# Side-chain swaps in a minibinder against gamma-glutamylcyclotransferase

The surface covered by the binder on this Verrucomicrobiota gamma-glutamylcyclotransferase was formed by several helices, a short stretch of strand and neighbouring loops. It mixed aromatic rings and leucines with serines, charged side chains and exposed backbone groups.

Target sequence: MDYPYFAYGSNMSLDQMSLRCPGAKLLNSARLEGWKYYINSDGYAGIQESEGQHVMGGLWILKDEHWKSLDSYEAVDLGFYTKAKIMVHDNLSRINKECIVYLSTNRNYGIPSKDYQDGVIQGARDMGLSENYICYLESWRTGQPSSHSLK

The binder, 92 residues long, lay against this surface through its second and third helices.

Starting binder: GKVTDEELKELKKIFDELRKAAKEIKKLGLPKEEREEALEVFYKELYEAAKIMLEIHKRFFSMTLEQKKEFSELVAGDHYEIQELVKEIEAQ

Predicted complex (target, then binder):
Amino acid sequence: MDYPYFAYGSNMSLDQMSLRCPGAKLLNSARLEGWKYYINSDGYAGIQESEGQHVMGGLWILKDEHWKSLDSYEAVDLGFYTKAKIMVHDNLSRINKECIVYLSTNRNYGIPSKDYQDGVIQGARDMGLSENYICYLESWRTGQPSSHSLK
Amino acid sequence: GKVTDEELKELKKIFDELRKAAKEIKKLGLPKEEREEALEVFYKELYEAAKIMLEIHKRFFSMTLEQKKEFSELVAGDHYEIQELVKEIEAQ
């Protein structure tokens, strides 16, 4: 069955998703209120609840075969990421949608490899995210930014 | 550095060996306690292989198209199949 997926990391990239999830449909960019982006100590993107902050990303509609592929990429069965349902704001339709998201089980902060974060930045550009948000993503290359870097 | 073809071939070999091991465990039809012990050891090996897979994944963006296709098959094919074999063994 088709179901919405909120991507906030490397899966915002059109090129990556075309290989990981052939035929997946991109809906639009989306906003998740009350959460913040981080890079975990393994160098991968995660999100965690944080009042007053937000996460920008992309909404995809995925089929069963796409979920099988992503669960394998995220190593869900080995406990690297878990799946959760959250409400995100679709920036085009301006309605909230319940989506599946992958949550990192590693909540320690770190820095990403250059190559990984390059992929996240390209994905953010593919989603048309603001330069302000892209600058915030870039700030993670040198470690946890201050709470005021995202407006 | 960039992902090498040798790294992808080594990951394929690791997954081939893990798939073979999982098939042998399934074939043995072990009693529940022995099956759980065998799976515990197998999970440790699979976890280490998944760490290798994820370290290669960090460099996905700079892979060639051919490497990206090969790595995608390793993840969505090989790794996925091994996870499914484990579930089948658990269900015995």
């Amino acid at each position: 069955m088709d179901y919405p997926y909120f991507a906030y990391g490397s899966n915002m990239s059109l090129d990556q998703m075309s290989l990981r999830c052939p035929g997946a449909k991109l809906l639009n960019s989306a906003r998740l209120e009350g959460w913040k982006y981080y890079i975990n100590s393994d160098g991968y993107a995660g999100i965690q609840e944080s009042e007053g902050q937000h996460v920008m990303g992309g909404l995809w509609i995925l089929k069963d075969e796409h979920w099988k592929s992503l669960d394998s990429y995220e190593a869900v069965d080995l406990g690297f990421y878990t799946k959760a349902k959250i409400m995100v704001h679709d920036n085009l339709s301006r309605i909230n949608k319940e989506c599946i998201v992958y949550l990192s089980t590693n909540r320690n902060y770190g820095i990403p490899s250059k190559d990984y974060q390059d992929g996240v930045i390209q994905g953010a550009r593919d989603m048309g995210l603001s330069e302000n948000y892209i600058c915030y993503l870039e700030s993670w290359r040198t470690g946890q930014p201050s709470s005021h870097s995202l407006k | 550095g960039k992902v090498t073809d040798e790294e992808l071939k080594e990951l394929k070999k690791i997954f081939d060996e893990l798939r073979k091991a999982a098939k042998e465990i399934k074939k043995l039809g072990l009693p529940k306690e022995e099956r759980e012990e065998a799976l515990e050891v197998f999970y440790k090996e699979l976890y280490e292989a998944a760490k290798i897979m994820l370290e290669i994944h960090k460099r996905f963006f700079s892979m060639t198209l051919e490497q990206k296709k090969e790595f995608s098959e390793l993840v969505a094919g090989d790794h996925y199949e091994i996870q499914e074999l484990v579930k089948e063994i658990e269900a015995q």

All structures and binding effects described here were computed, and laboratory measurements might tell a different story. Each mutant carried one swap and was compared with the baseline, the best design up to that point.

## K to Y at position 58

Swapping K for Y in the second helix was predicted to impair binding. The binder's K58 had rested against target Y44 and hydrogen-bonded to the backbone of target D42, while its own backbone paired with that of target Y116. The mutant could not be placed reliably, so its contacts were unknown. A rigid ring may have been unable to follow lysine's path to D42.

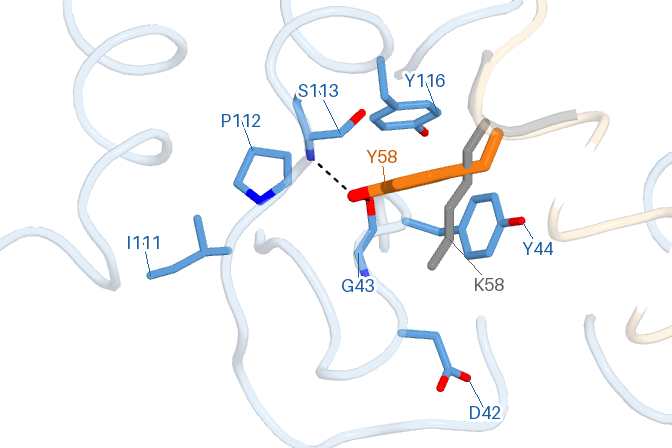
K to Y at position 58, with the old side chain in gray, the new one in orange and target residues, including D42, Y44 and Y116, in blue. Dashes in these pictures mark polar contacts in a single prediction; the description keeps to bonds found in a majority of the models.

## H to E at position 79

This third-helix swap was expected to hurt badly. The binder's H79 had lain against target S72, hydrogen-bonding to both its side chain and its backbone. No dependable structure emerged for the mutant. Glutamate normally cannot donate a hydrogen bond and has no ring to pack, and either shortcoming could have mattered.

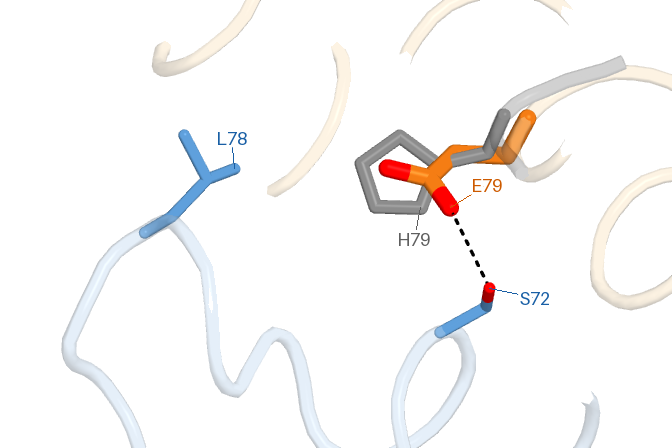
H to E at position 79, beside target S72 and L78.

## K to R at position 58

With R in place of K, predicted binding stayed about the same, and the baseline kept K. Arginine preserved the contacts with target D42, Y44 and Y116, and its backbone added hydrogen bonds to target Y44 and S113. Nearby, binder F61 shifted from target D118 and Q122 toward S10, S13 and Q16. Together with the tyrosine mutant, this suggested that the site suited a long, flexible, positively charged hydrogen-bond donor.

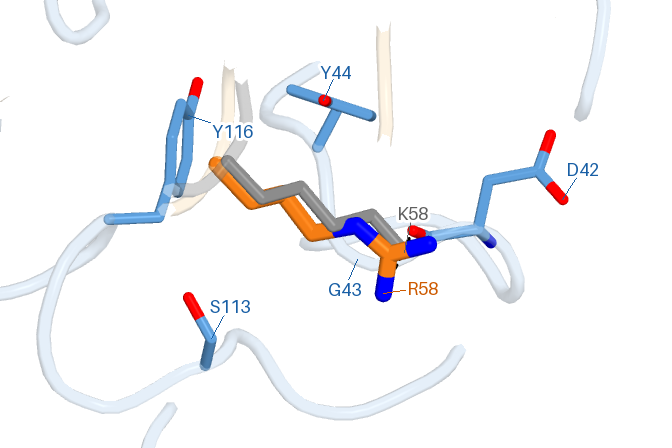
K to R at position 58, with target D42, Y44, S113 and Y116.

## L to Y at position 54

Replacing L with Y in the second helix made little difference to predicted binding and was not carried forward. The binder's L54 had sat against target Y44 and F80. Tyrosine kept these partners, reached target E74 and A75, and hydrogen-bonded to the target backbone at Y73 and E74. The cost of stripping water from those polar groups may have cancelled the gain.

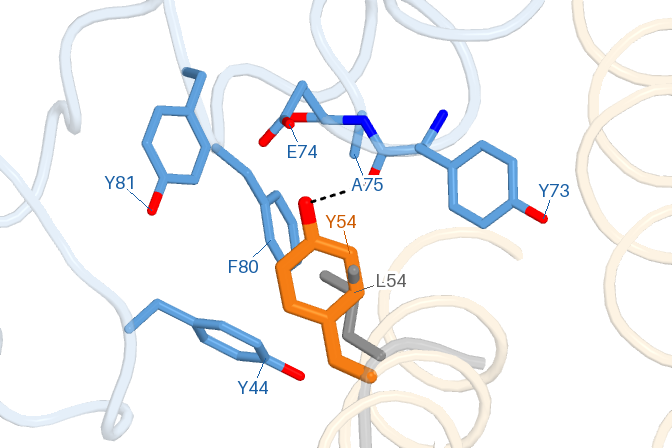
L to Y at position 54, among target Y44, Y73, E74, A75 and F80.

## S to H at position 72

The swap of S for H in the third helix was predicted to improve binding greatly, and this mutant became the baseline. The binder's serine had offered only a hydrogen bond to target Y73. Histidine retained that bond while packing against target L19, R20 and Y73, so it probably filled space that serine had left open without giving up the polar contact. Elsewhere, binder H79 gained contact with target A75, and binder K68 left target L19.

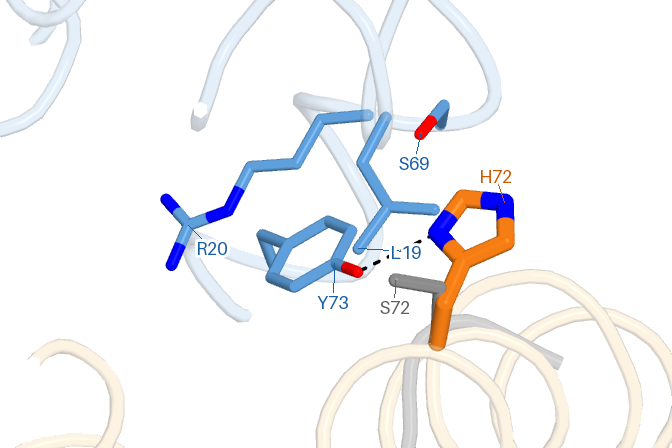
S to H at binder position 72, with target L19, R20, S69 and Y73.

## Y to V at position 80

Exchanging Y for V was expected neither to help nor to hurt, and Y stayed. In the third helix, binder Y80 had leaned on target K68 and hydrogen-bonded through its backbone to target S72. Valine only grazed these residues, and binder H79 lost its bond to the target S72 backbone. The ring at position 80 apparently contributed little on balance.

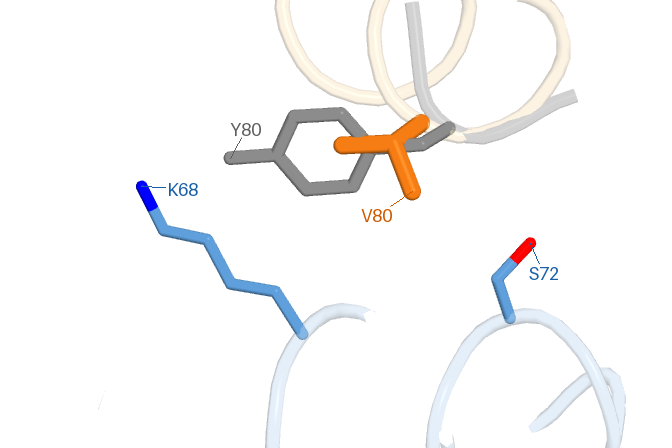
Y to V at position 80, next to target K68 and S72.

## A to Q at position 76

Putting Q in place of A was predicted to impair binding severely. Both side chains touched target S69 from the third helix, so the longer one found no new partner. Meanwhile binder H79 lost its packing against target S72, and the backbones of binder K58 and F60 lost hydrogen bonds to target S113 and D115, respectively. Extra bulk in a tight space may have nudged the whole binder out of position.

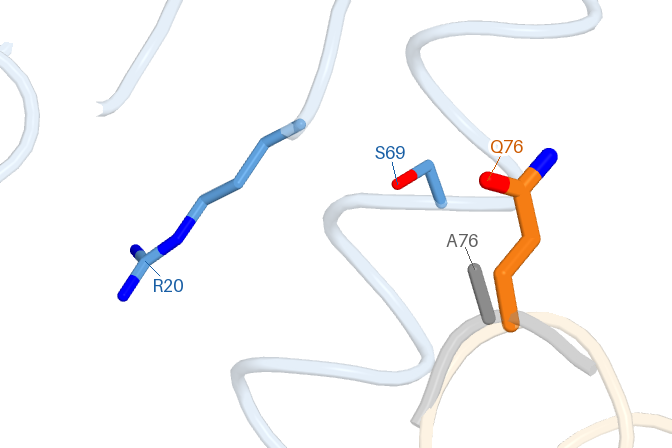
A to Q at position 76, near target R20 and S69.

## H to G at position 57

The change from H to G in the second helix was expected to help, and it joined H72 in the baseline. The binder's H57 had hydrogen-bonded to target R20 and pressed against R20 and Y73, whereas glycine made no lasting contact. Binder E55, however, gained hydrogen bonds to target Y44, and binder K58 met target G43, although bonds from the binder backbone to target S113 and D115 disappeared.

Since binder H72 now also engaged target R20 and Y73, removing H57 may have relieved crowding and let the helix settle. That could have outweighed glycine's usual cost to helix stability.

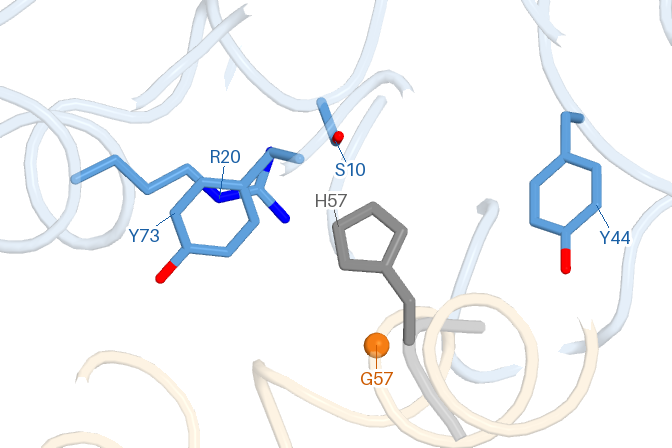
H to G at position 57, with target S10, R20, Y44 and Y73.

## V to Q at position 75

This swap in the third helix was expected to hurt considerably. The binder's V75 had fitted against target S72 and Y73. Glutamine still touched Y73 and added hydrogen bonds to target R20 and S69, but no longer packed against S72. Binder E55 also lost its side-chain bond to target Y44. The new polar contacts seemed a poor exchange for a compact hydrophobic fit.

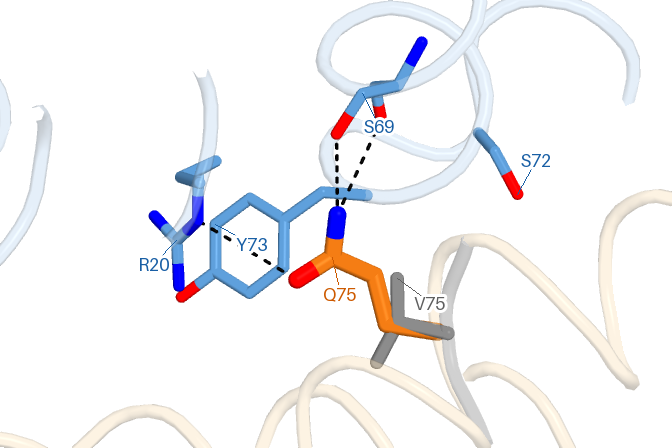
V to Q at position 75, facing target R20, S69, S72 and Y73.

## F to I at position 71

Predicted binding was essentially unchanged when I replaced F, so the baseline stood. From the third helix, binder F71 had packed against target Y73, which isoleucine scarcely reached. This contact appeared dispensable, perhaps because binder H72 and V75 also covered that ring.

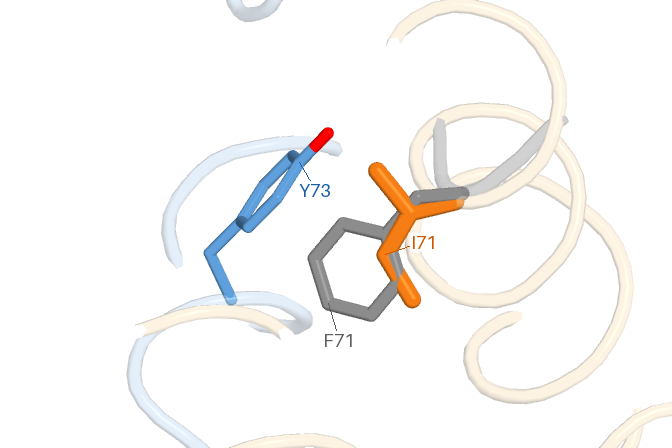
F to I at position 71, alongside target Y73.

## H to L at position 72

The mutant with L instead of H was predicted to bind far less well. Leucine touched the same target residues, L19, R20 and Y73, but could not hydrogen-bond to Y73. The bonds between binder E55 and target Y44 were lost as well. Serine had supplied the hydrogen bond without the packing, and leucine the packing without the bond, which suggested that histidine's advantage lay in providing both.

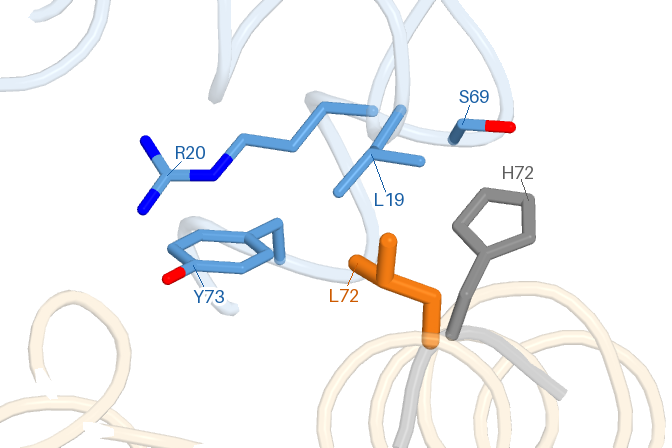
H to L at binder position 72, with target L19, R20, S69 and Y73.

## H to F at position 79

Swapping H for F had no clear effect on predicted binding, and H was retained. Phenylalanine gave up the hydrogen bonds to target S72 but still lay against S72 and A75, and it extended to target L78. Binder Q83 picked up a hydrogen bond to target S72. Set beside the glutamate mutant, this implied that a ring able to pack, or the absence of negative charge, mattered more than histidine's particular bonds.

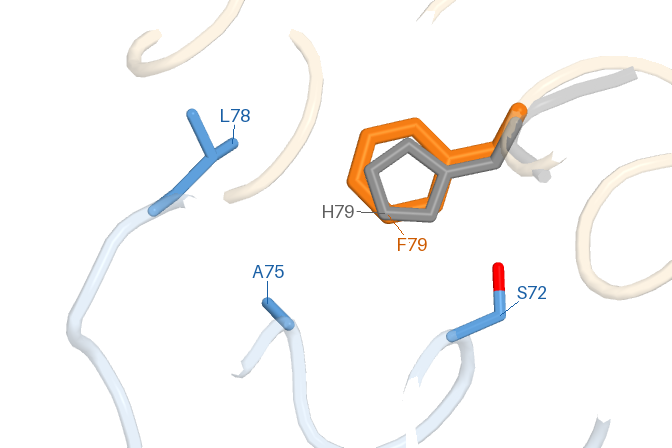
H to F at position 79, beside target S72, A75 and L78.

## K to Y at position 87

Near the end of the third helix, Y in place of K was predicted to impair binding. The binder's K87 had formed a salt bridge with target D77. Tyrosine touched D77 and hydrogen-bonded to it, but a neutral hydroxyl probably could not replace the attraction between opposite charges. Binder E55 also lost its bonds to target Y44, which may have added to the cost.

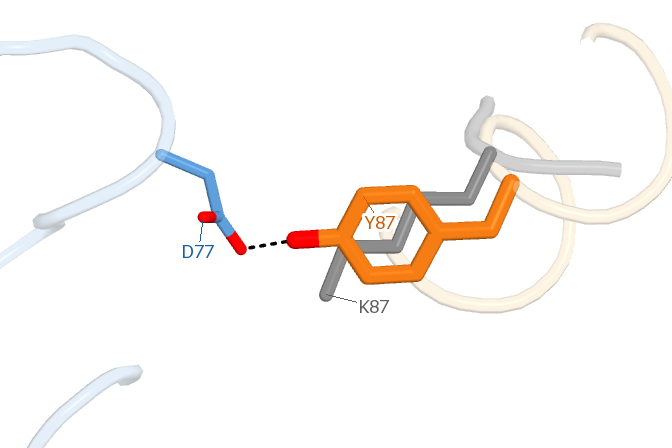
K to Y at position 87, opposite target D77.

## Q to N at position 83

Shortening Q to N was predicted to improve binding, and the swap entered the baseline alongside G57 and H72. Both amides packed against target D77 from the third helix. The only other change brought binder E84 close to D77, a pairing of like charges that would ordinarily be unfavorable. The contacts did not explain this gain.

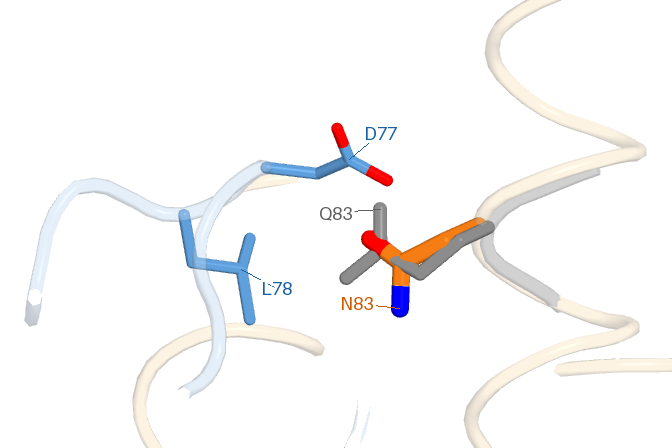
Q to N at position 83, near target D77 and L78.

## Y to M at position 47

Replacing Y with M in the second helix left expected binding about level, and the swap was not kept. The binder's Y47 had rested on target F80, while methionine touched both F80 and L78. A flexible hydrophobic chain seemed an adequate substitute for the ring.

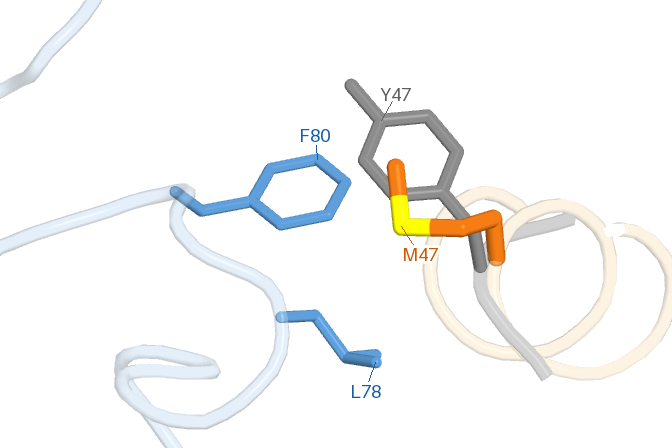
Y to M at position 47, with target L78 and F80.

## Y to K at position 47

A swap to K at the same site was predicted neither to improve nor to impair binding, so Y remained. Lysine kept tyrosine's contact with target F80 and added L78, presumably through the hydrocarbon part of its chain. The position appeared to accept quite different residues that offered some nonpolar surface.

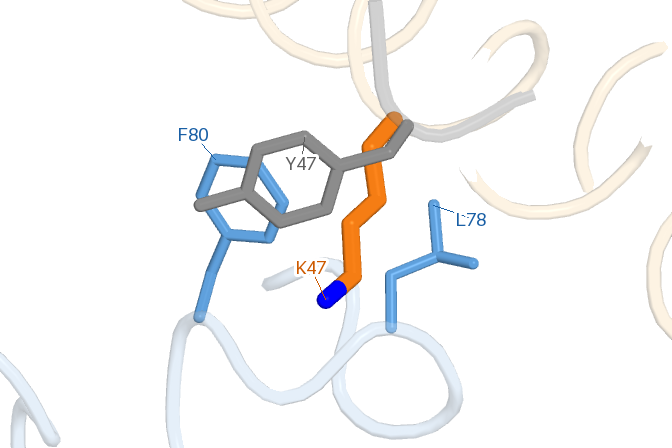
Y to K at position 47, with target L78 and F80.

## The resulting design and the target's preferences

The best design combined S to H at position 72, H to G at position 57 and Q to N at position 83. It was predicted to bind far better than the starting design, and its interface was modelled with confidence.

Final binder: GKVTDEELKELKKIFDELRKAAKEIKKLGLPKEEREEALEVFYKELYEAAKIMLEIGKRFFSMTLEQKKEFHELVAGDHYEINELVKEIEAQ

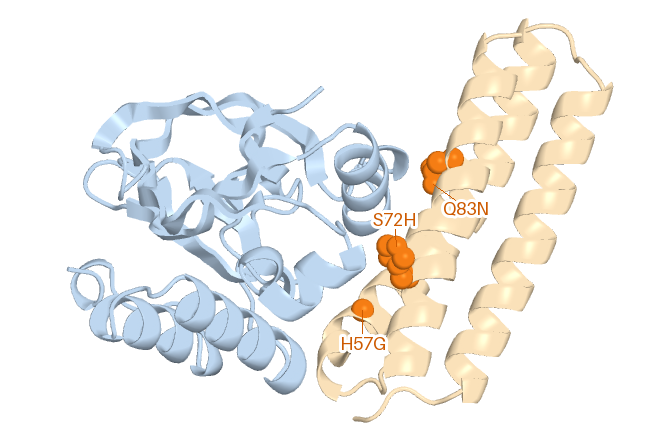
The whole final complex, with the target in pale blue, the binder in pale orange and the side chains that differ from the start as orange spheres.

On the binder's third helix, the predictions favored histidine at position 72, where it both packed against target L19, R20 and Y73 and hydrogen-bonded to Y73. They preferred compact, nonpolar V75 and A76 against the target helix bearing S69, S72 and Y73, and a ring, either H or F, at binder position 79. Opposite target D77, they favored the shorter amide at position 83 and a positive charge at 87.

On the second helix, the predictions favored K or R at position 58, reaching the backbone of target D42, and glycine over histidine at 57, at least with H72 present. Binder positions 47, 54, 71 and 80 tolerated the swaps tried. Binder Y43, L46, K51, E55, R59, F60 and F61 also met the target, but their preferences went untested.

The swaps to avoid, according to the predictions, were glutamine at binder position 75 or 76, glutamate at 79, tyrosine in place of the lysine at 58 or 87, and a residue at 72 that offered only packing or only a hydrogen bond.